User: The target is the copper resistance protein CopC from Enterobacteriaceae.

Target sequence: MLILRQLSPPIKLNLQSPPKQLALSFTESLEPSFSKAELKNADGHIIPAGKPALVPKDKATLIVPVSTTFDKGQYEVDWTALSVDGHKTQGKYTFIVK

Starting binder sequence: GNELELKFFEVEIPGIPAKKADKVTLRLIKLLKKELKDYQPIILILVQPAKGGKVNLVVGIPATNVSEKKAKKVLEKMKKVAEKVIKENQ

Predicted starting complex, target first:
């Protein structure tokens, strides 16, 4: 069943289980050395994740593997992206594992 | 800025075979960028394990300064893409 929602800040996605992968797709191709995403728990501790990588056929898309399960709670994804044209963006969003 | 007016559109796509997760994720991104071309979206996809060798794909799209009328249109376009992907993988 599809779930469709409009959310206002602070953005909190409700997940039934921890994600195993994040994909962030931007409007322009990225510089891999200067584009990253980090996953943090509610205490601000960085959760170990796999090496961020661009998709070979879509270099505007960053994949971050998440290899571990983790407890119920609130988590934050912080990203920084630099496009090949020099445009820098950064942001964050929050998800909750129920 | 207008960060206080940030909206976030969410669609959850259930029941995708786990072995297809990467392919379907890229398909979703392609279709969403095409359908929402005028909005130049940044697309977030969370791949969430589910029962029976399946995953759920949770899609999020942030948008700023979007009227309520445009917000409904974005949600309808996301729904259209999600239904197409479900049909393709069922």
């Amino acid at each position: 069943m599809l779930i469709l929602r409009q959310l206002s800040p602070p953005i909190k996605l409700n997940l039934q289980s921890p994600p195993k992968q994040l994909a962030l797709s931007f409007t322009e191709s990225l510089e891999p050395s200067f584009s990253k995403a980090e996953l943090k728990n509610a205490d601000g501790h960085i959760i170990p994740a796999g090496k961020p990588a661009l998709v070979p056929k879509d270099k505007a898309t960053l994949i971050v593997p998440v290899s571990t399960t983790f407890d119920k709670g609130q988590y934050e994804v912080d990203w920084t992206a630099l496009s090949v044209d020099g445009h820098k963006t950064q942001g964050k969003y929050t998800f909750i594992v129920k | 800025g207008n960060e206080l007016e940030l909206k976030f559109f969410e669609v959850e796509i259930p029941g995708i075979p786990a072995k297809k997760a990467d392919k379907v994720t890229l398909r979703l991104i392609k279709l969403l960028k095409k359908e929402l071309k005028d909005y130049q979206p940044i697309i977030l996809i969370l791949v969430q394990p589910a029962k029976g060798g399946k995953v759920n794909l949770v899609v999020g799209i942030p948008a700023t300064n979007v009227s309520e009328k445009k917000a409904k249109k974005v949600l309808e376009k996301m729904k259209k893409v999600a239904e197409k992907v479900i049909k393709e993988n069922q």

Expert: All the structures and binding outcomes discussed here come from computation, with none measured by experiment.

User: The first trial is I29Y/V47A. Binder Ile29, in helix 1, rests on target Ser25, while Val47, in strand 2, pairs its backbone with target Lys20 and Gln21 and packs against them. What happens?

Expert: The pair is predicted to destabilize the complex severely, leaving no reliable pose. Tyrosine may be too bulky, or alanine may weaken the pairing strand, but their effects cannot be separated. The starting design remains the incumbent.

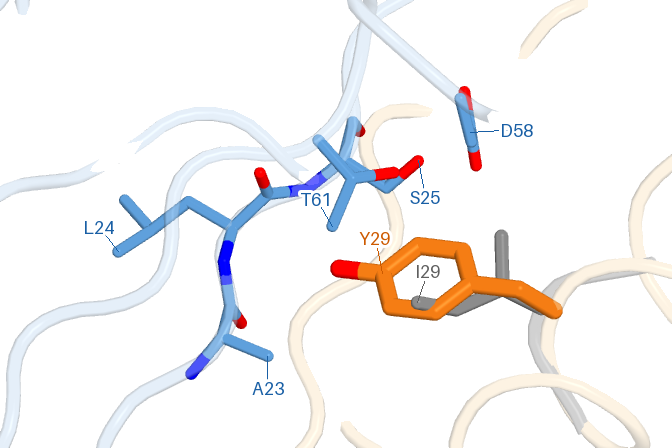
I29Y overlaid on the earlier pose near target Ser25, Asp58 and Thr61, with the old side chain gray, the new one orange and target residues blue. Here and below, any dashes link polar atoms that lie close in one sampled model; the description keeps to bonds found in a majority of the models.

User: What about F8H/E10L, in strand 1? Binder Phe8 touches target Leu7, Ile11 and Leu13, and Glu10 lies against Leu13 and forms a salt bridge with Arg5.

Expert: Expected affinity is about the same, so the incumbent stays. His8 touches target Ile11 and Tyr93, and Leu10 packs on Arg5 and Leu13. Both positions retain their backbone hydrogen bonds, to target Leu7 and Arg5, which may matter more than the lost salt bridge.

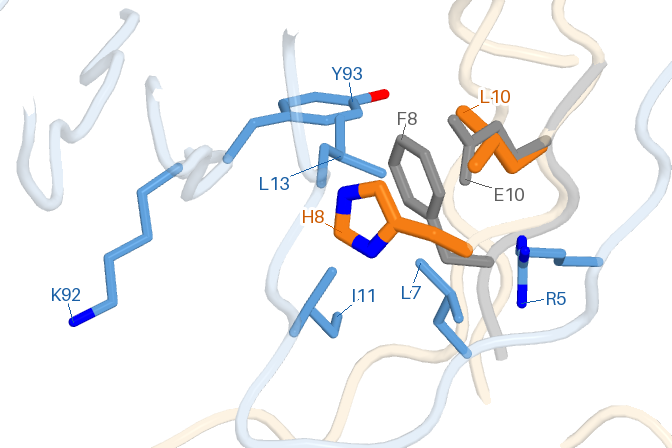
F8H/E10L with target Arg5, Leu7, Ile11, Leu13 and Tyr93.

User: In E12S/L75N, binder Glu12 of strand 1 pairs with target Ile3, and Leu75 of helix 2 grazes target Leu4, Arg5 and Gln6. How does it fare?

Expert: It scores level with the incumbent and is not kept. Neither new residue holds a steady contact, and binder Phe8 loses its pairing with target Leu7. Strand 2 gains packing on target Leu13 and Trp79, perhaps compensating.

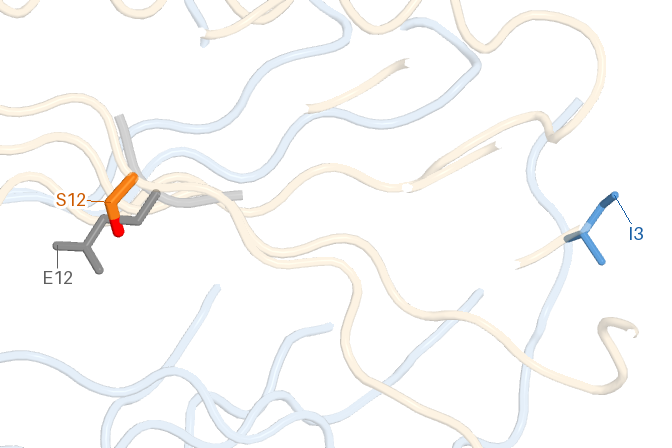
E12S beside target Ile3.

User: And L46I/A82S? Binder Leu46, in strand 2, sits against target Leu15, Leu22 and Tyr93, and Ala82, in helix 2, touches target Leu2.

Expert: The modelled interface is about as good as before, and the incumbent stands. Ile46 keeps target Leu15 and Leu22 while trading Tyr93 for Pro19, and Ser82 still touches Leu2. Isoleucine probably preserves the nonpolar bulk this patch suits.

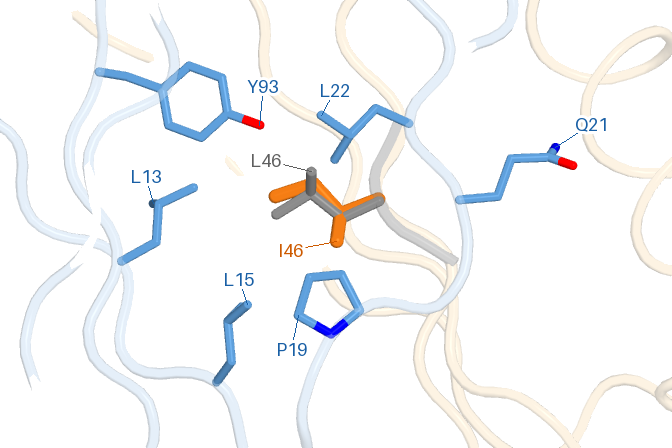
L46I among target Leu15, Pro19, Leu22 and Tyr93.

User: What does L44M/E68N do? Binder Leu44, in strand 2, contacts target Leu24 and Tyr93, while Glu68, in helix 2, only brushes target Gln6.

Expert: Predicted stability hardly moves, and neither mutation is adopted. Met44 reaches the same target residues, as suits a flexible hydrophobic replacement. Asn68 has no lasting contact, but there was little to lose.

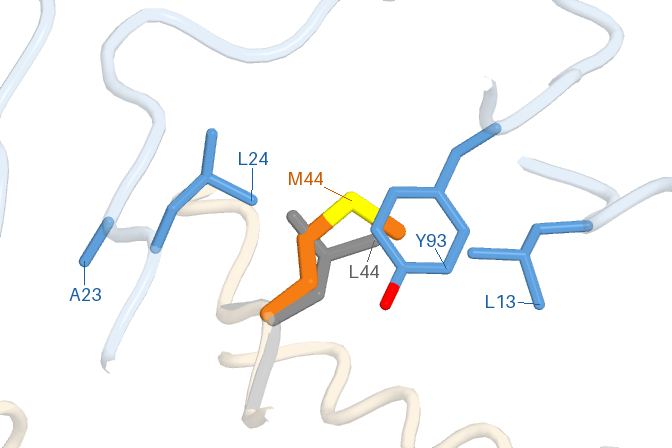
L44M beside target Leu24 and Tyr93.

User: Next is E10I/D22S. Binder Glu10 has its salt bridge to target Arg5, and Asp22, in helix 1, makes marginal contact with target Gln21. What is predicted?

Expert: The pair is computed to be neutral, leaving the incumbent in place. Ile10 keeps the backbone pairing and packs on target Arg5, Leu7 and Leu13, while Ser22 stays marginal. Binder Glu12 takes over the salt bridge, which may cushion the change.

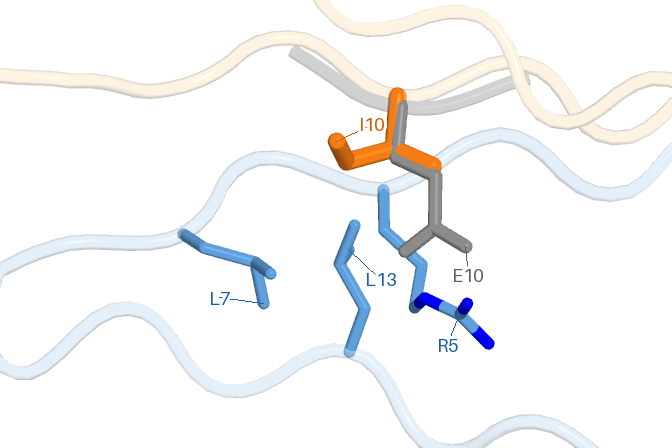
E10I with target Arg5, Leu7 and Leu13.

User: How about L44I alone, where the binder's leucine meets target Leu24 and Tyr93?

Expert: No real change in affinity is expected, and it is set aside. Ile44 holds target Tyr93 and exchanges Leu24 for Trp79. Together with the methionine variant, this suggests the site accepts several hydrophobic shapes.

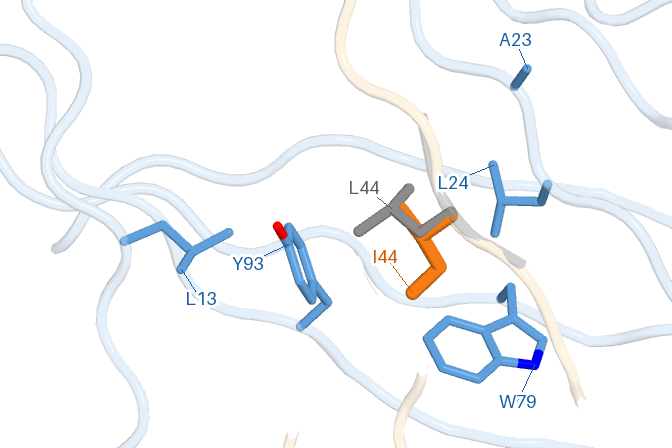
L44I near target Leu24, Trp79 and Tyr93.

User: What about I43D? Binder Ile43, in strand 2, makes backbone hydrogen bonding with target Ser25.

Expert: This mutation is computed to be highly unfavorable and is dropped. No dependable binding arrangement emerges. Although the original contact uses the backbone, the side chain can still matter: aspartate is charged and a poor strand former, so it may disrupt the pairing strand or the binder's own packing.

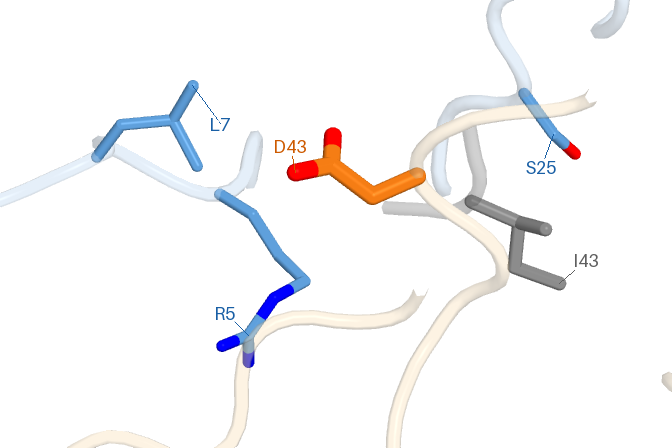
I43D with target Arg5, Leu7 and Ser25.

User: F9Q/I43V changes that same partner of target Ser25, along with binder Phe9, which lies on target Gln6 from strand 1. What is the result?

Expert: It scores far below the incumbent, again without a trustworthy pose, and is discarded. Valine favors strands, so strand preference alone cannot explain this. Position 43 may need isoleucine's full nonpolar bulk, or losing the Phe9 ring may be responsible.

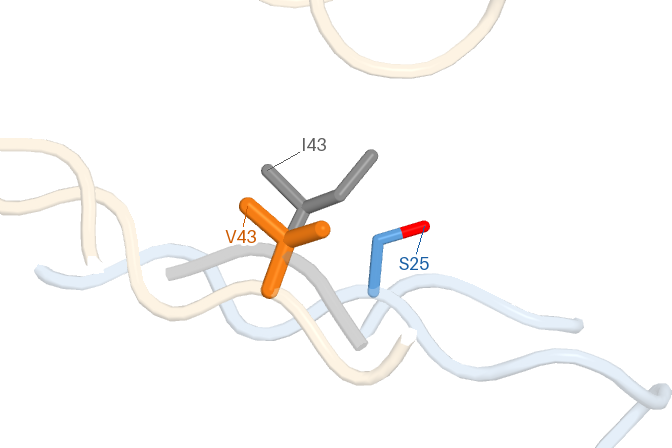
I43V overlaid on the earlier pose beside target Ser25.

User: Consider Q48M/P49V, at the end of strand 2. Binder Gln48 hydrogen-bonds to the backbone of target Ser17, and Pro49 bonds to Ser17 through its own backbone while touching Pro19 and Lys20. How does it compare?

Expert: The modelled interface improves, making this the new incumbent. Met48 pairs with target Lys20 and Gln21, and Val49 packs on Leu15 and Ser17. The strand appears to slide by one residue, with binder Leu44 replacing Ile43 opposite target Ser25. Added nonpolar surface near target Leu15 may help, though neither mutation can be credited separately.

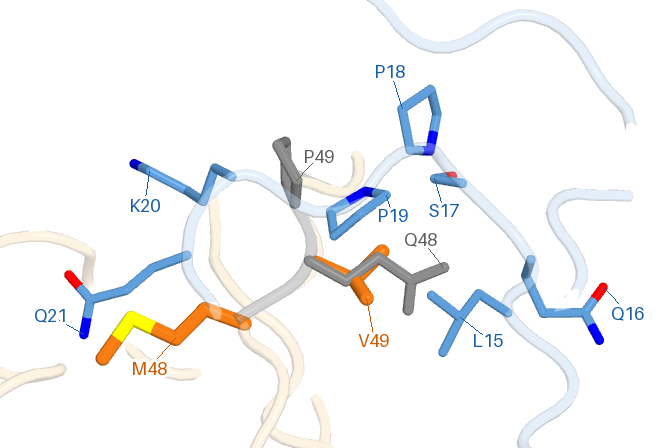
Q48M/P49V along target Leu15, Ser17, Pro19, Lys20 and Gln21.

User: In that incumbent, binder Val47 nestles against target Leu15, Pro19 and Leu22. What does V47L do?

Expert: It is expected to reduce affinity sharply, so valine stays. The pose shifts: Leu47 pairs with target Lys20 and Gln21, and binder Glu12 loses target Ile3. Since the earlier alanine variant also scored very poorly, albeit with a second mutation, valine's compact, beta-branched shape may particularly suit this strand position.

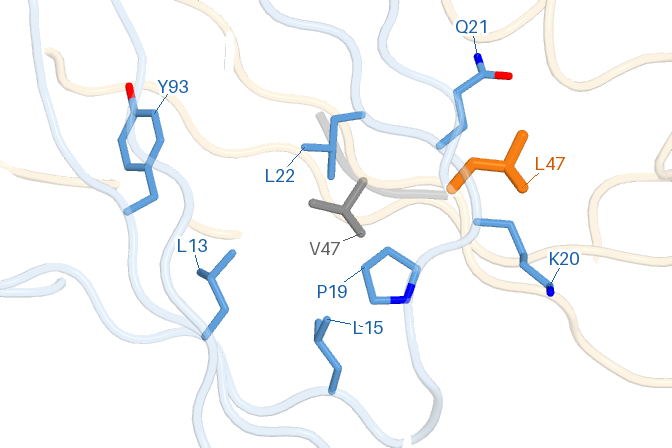
V47L near target Leu15, Pro19, Lys20, Gln21 and Leu22.

User: What about Q40K/P62E? Binder Gln40, in a loop, has no consistent target contact, and Pro62, in strand 3, touches target Ile11.

Expert: The pair is predicted to stabilize the complex and joins Q48M/P49V in the incumbent. Glu62 hydrogen-bonds to target Tyr93, while Lys40 just reaches Thr27. Strand 2 regains its original alignment, with binder Ile43 opposite target Ser25 and Ile42 on Phe26 and Trp79. Glutamate suits a tyrosine hydroxyl, and removing proline may regularize strand 3, but the source of the gain is uncertain.

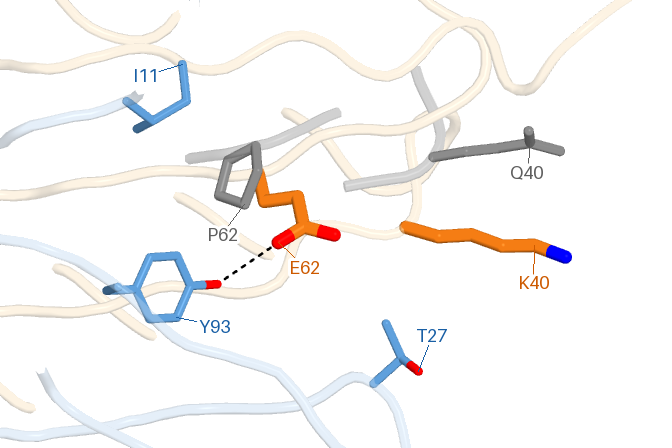
Q40K/P62E with target Ile11, Thr27 and Tyr93.

User: In L26M/L46T, binder Leu26 of helix 1 leans on target Val55, and Leu46 now contacts target Leu15, Pro19 and Leu22. What follows?

Expert: The modelled interface deteriorates, and the incumbent is retained. Met26 extends to target Asp58 and Thr61, and Thr46 keeps the same neighbors, but binder Glu62 loses its bond to target Tyr93. Small, polar threonine probably suits this hydrophobic patch less than leucine or isoleucine, though Met26 could share the blame.

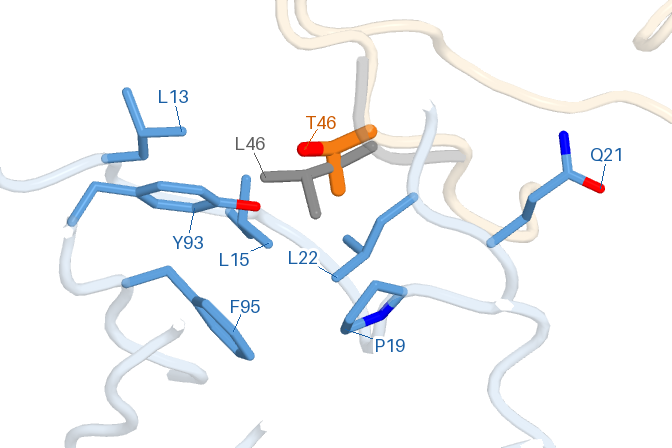
L46T among target Leu15, Pro19, Leu22 and Phe95.

User: How does E10Q fare? Binder Glu10 currently packs on target Arg5, Leu7 and Leu13, with the salt bridge to Arg5.

Expert: It scores about even with the incumbent, which stays. Gln10 retains only the backbone pairing with target Arg5. That bond is common to every variant tried here, suggesting that the negative charge is dispensable.

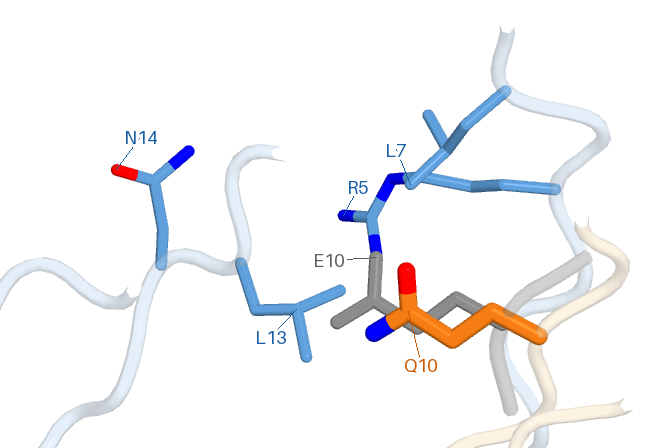
E10Q beside target Arg5, Leu7 and Leu13.

User: And E12R, which reverses the charge where the binder pairs with and packs on target Ile3?

Expert: Its computed effect is negligible, so it is not carried forward. Arg12 keeps target Ile3 and hydrogen-bonds to the backbone of Asn14, but lies near the like-charged Arg5. These effects may cancel, although the serine variant suggests this position simply matters little.

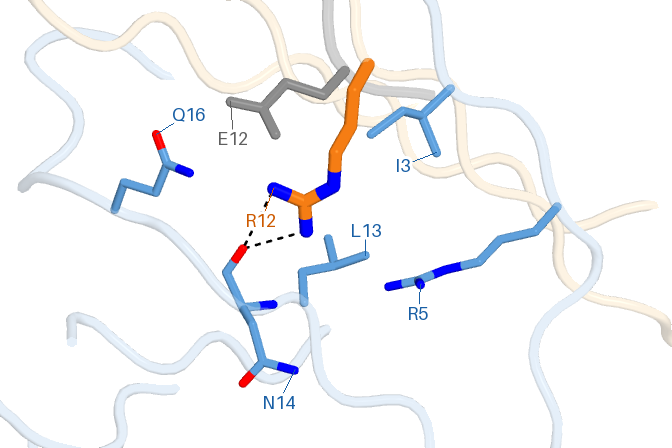
E12R near target Ile3, Arg5 and Asn14.

User: Binder Val11, in strand 1, packs against target Leu4. What happens with V11M?

Expert: Predicted affinity is essentially unchanged, and the incumbent holds. Met11 still touches target Leu4, so a longer nonpolar side chain seems acceptable. As with E12R, the bond from binder Glu62 to target Tyr93 disappears without a net penalty, which argues against its being essential.

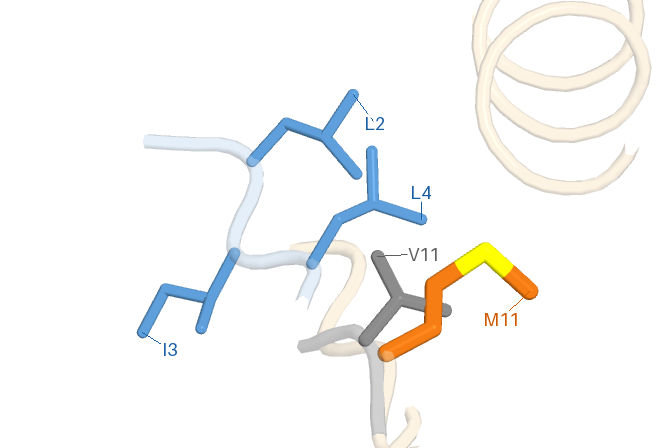
V11M with target Leu2, Ile3 and Leu4.

User: What about V49P, which restores the starting residue? Binder Val49 now touches target Lys20 and bonds to Ser17 through its backbone.

Expert: It scores above the incumbent and replaces it. Pro49 makes the same contacts. Elsewhere, binder Leu6 gains target Pro9 and Val11 gains target Leu2, while Glu12 loses Ile3. The contacts do not clearly explain the gain, though proline may stiffen the end of the strand.

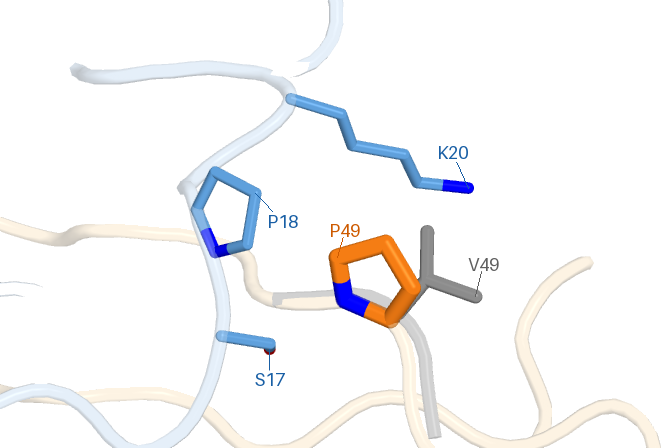
V49P beside target Ser17, Pro18 and Lys20.

User: Which design comes out best overall?

Expert: The one carrying Q40K/Q48M/P62E, which scores far above the start and has a confidently predicted interface. Its Met48 packs on target Leu15 and Pro19.

Final binder sequence: GNELELKFFEVEIPGIPAKKADKVTLRLIKLLKKELKDYKPIILILVMPAKGGKVNLVVGIEATNVSEKKAKKVLEKMKKVAEKVIKENQ

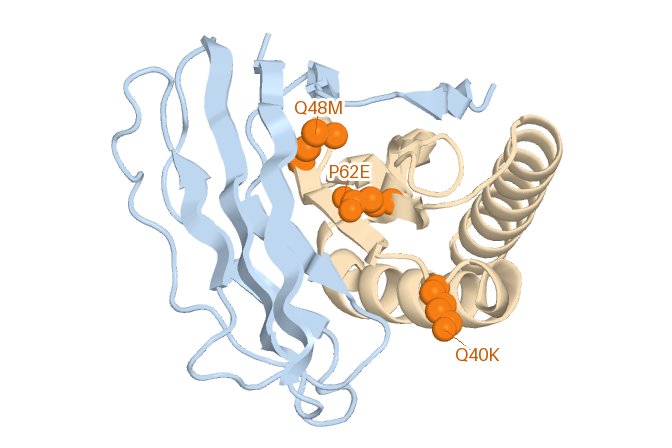
The whole final complex, with the target pale blue, the binder pale orange and side chains that differ from the start as orange spheres.

User: So what does this target want from a binder?

Expert: The predictions favor backbone pairing along two target stretches: binder positions 8 and 10 with target Leu7 and Arg5, and binder positions 43, 45 and 47 with target Ser25, Ala23, Gln21 and Lys20.

Strand 2 appears the most demanding. The predictions favor Ile43 and Val47, with sizable hydrophobic side chains at 42, 44, 46 and 48 covering target Leu15, Pro19, Leu22, Leu24, Phe26, Trp79, Tyr93 and Phe95, followed by proline at 49. Lys40 and Glu62 are favored as a pair. Binder positions 10 and 12 tolerate varied chemistry, and position 11 accepts valine or methionine.

The clearest changes to avoid are aspartate at 43 and leucine at 47. Tyr29 with Ala47, Gln9 with Val43, and Met26 with Thr46 are also predicted to be unfavorable, though only as pairs.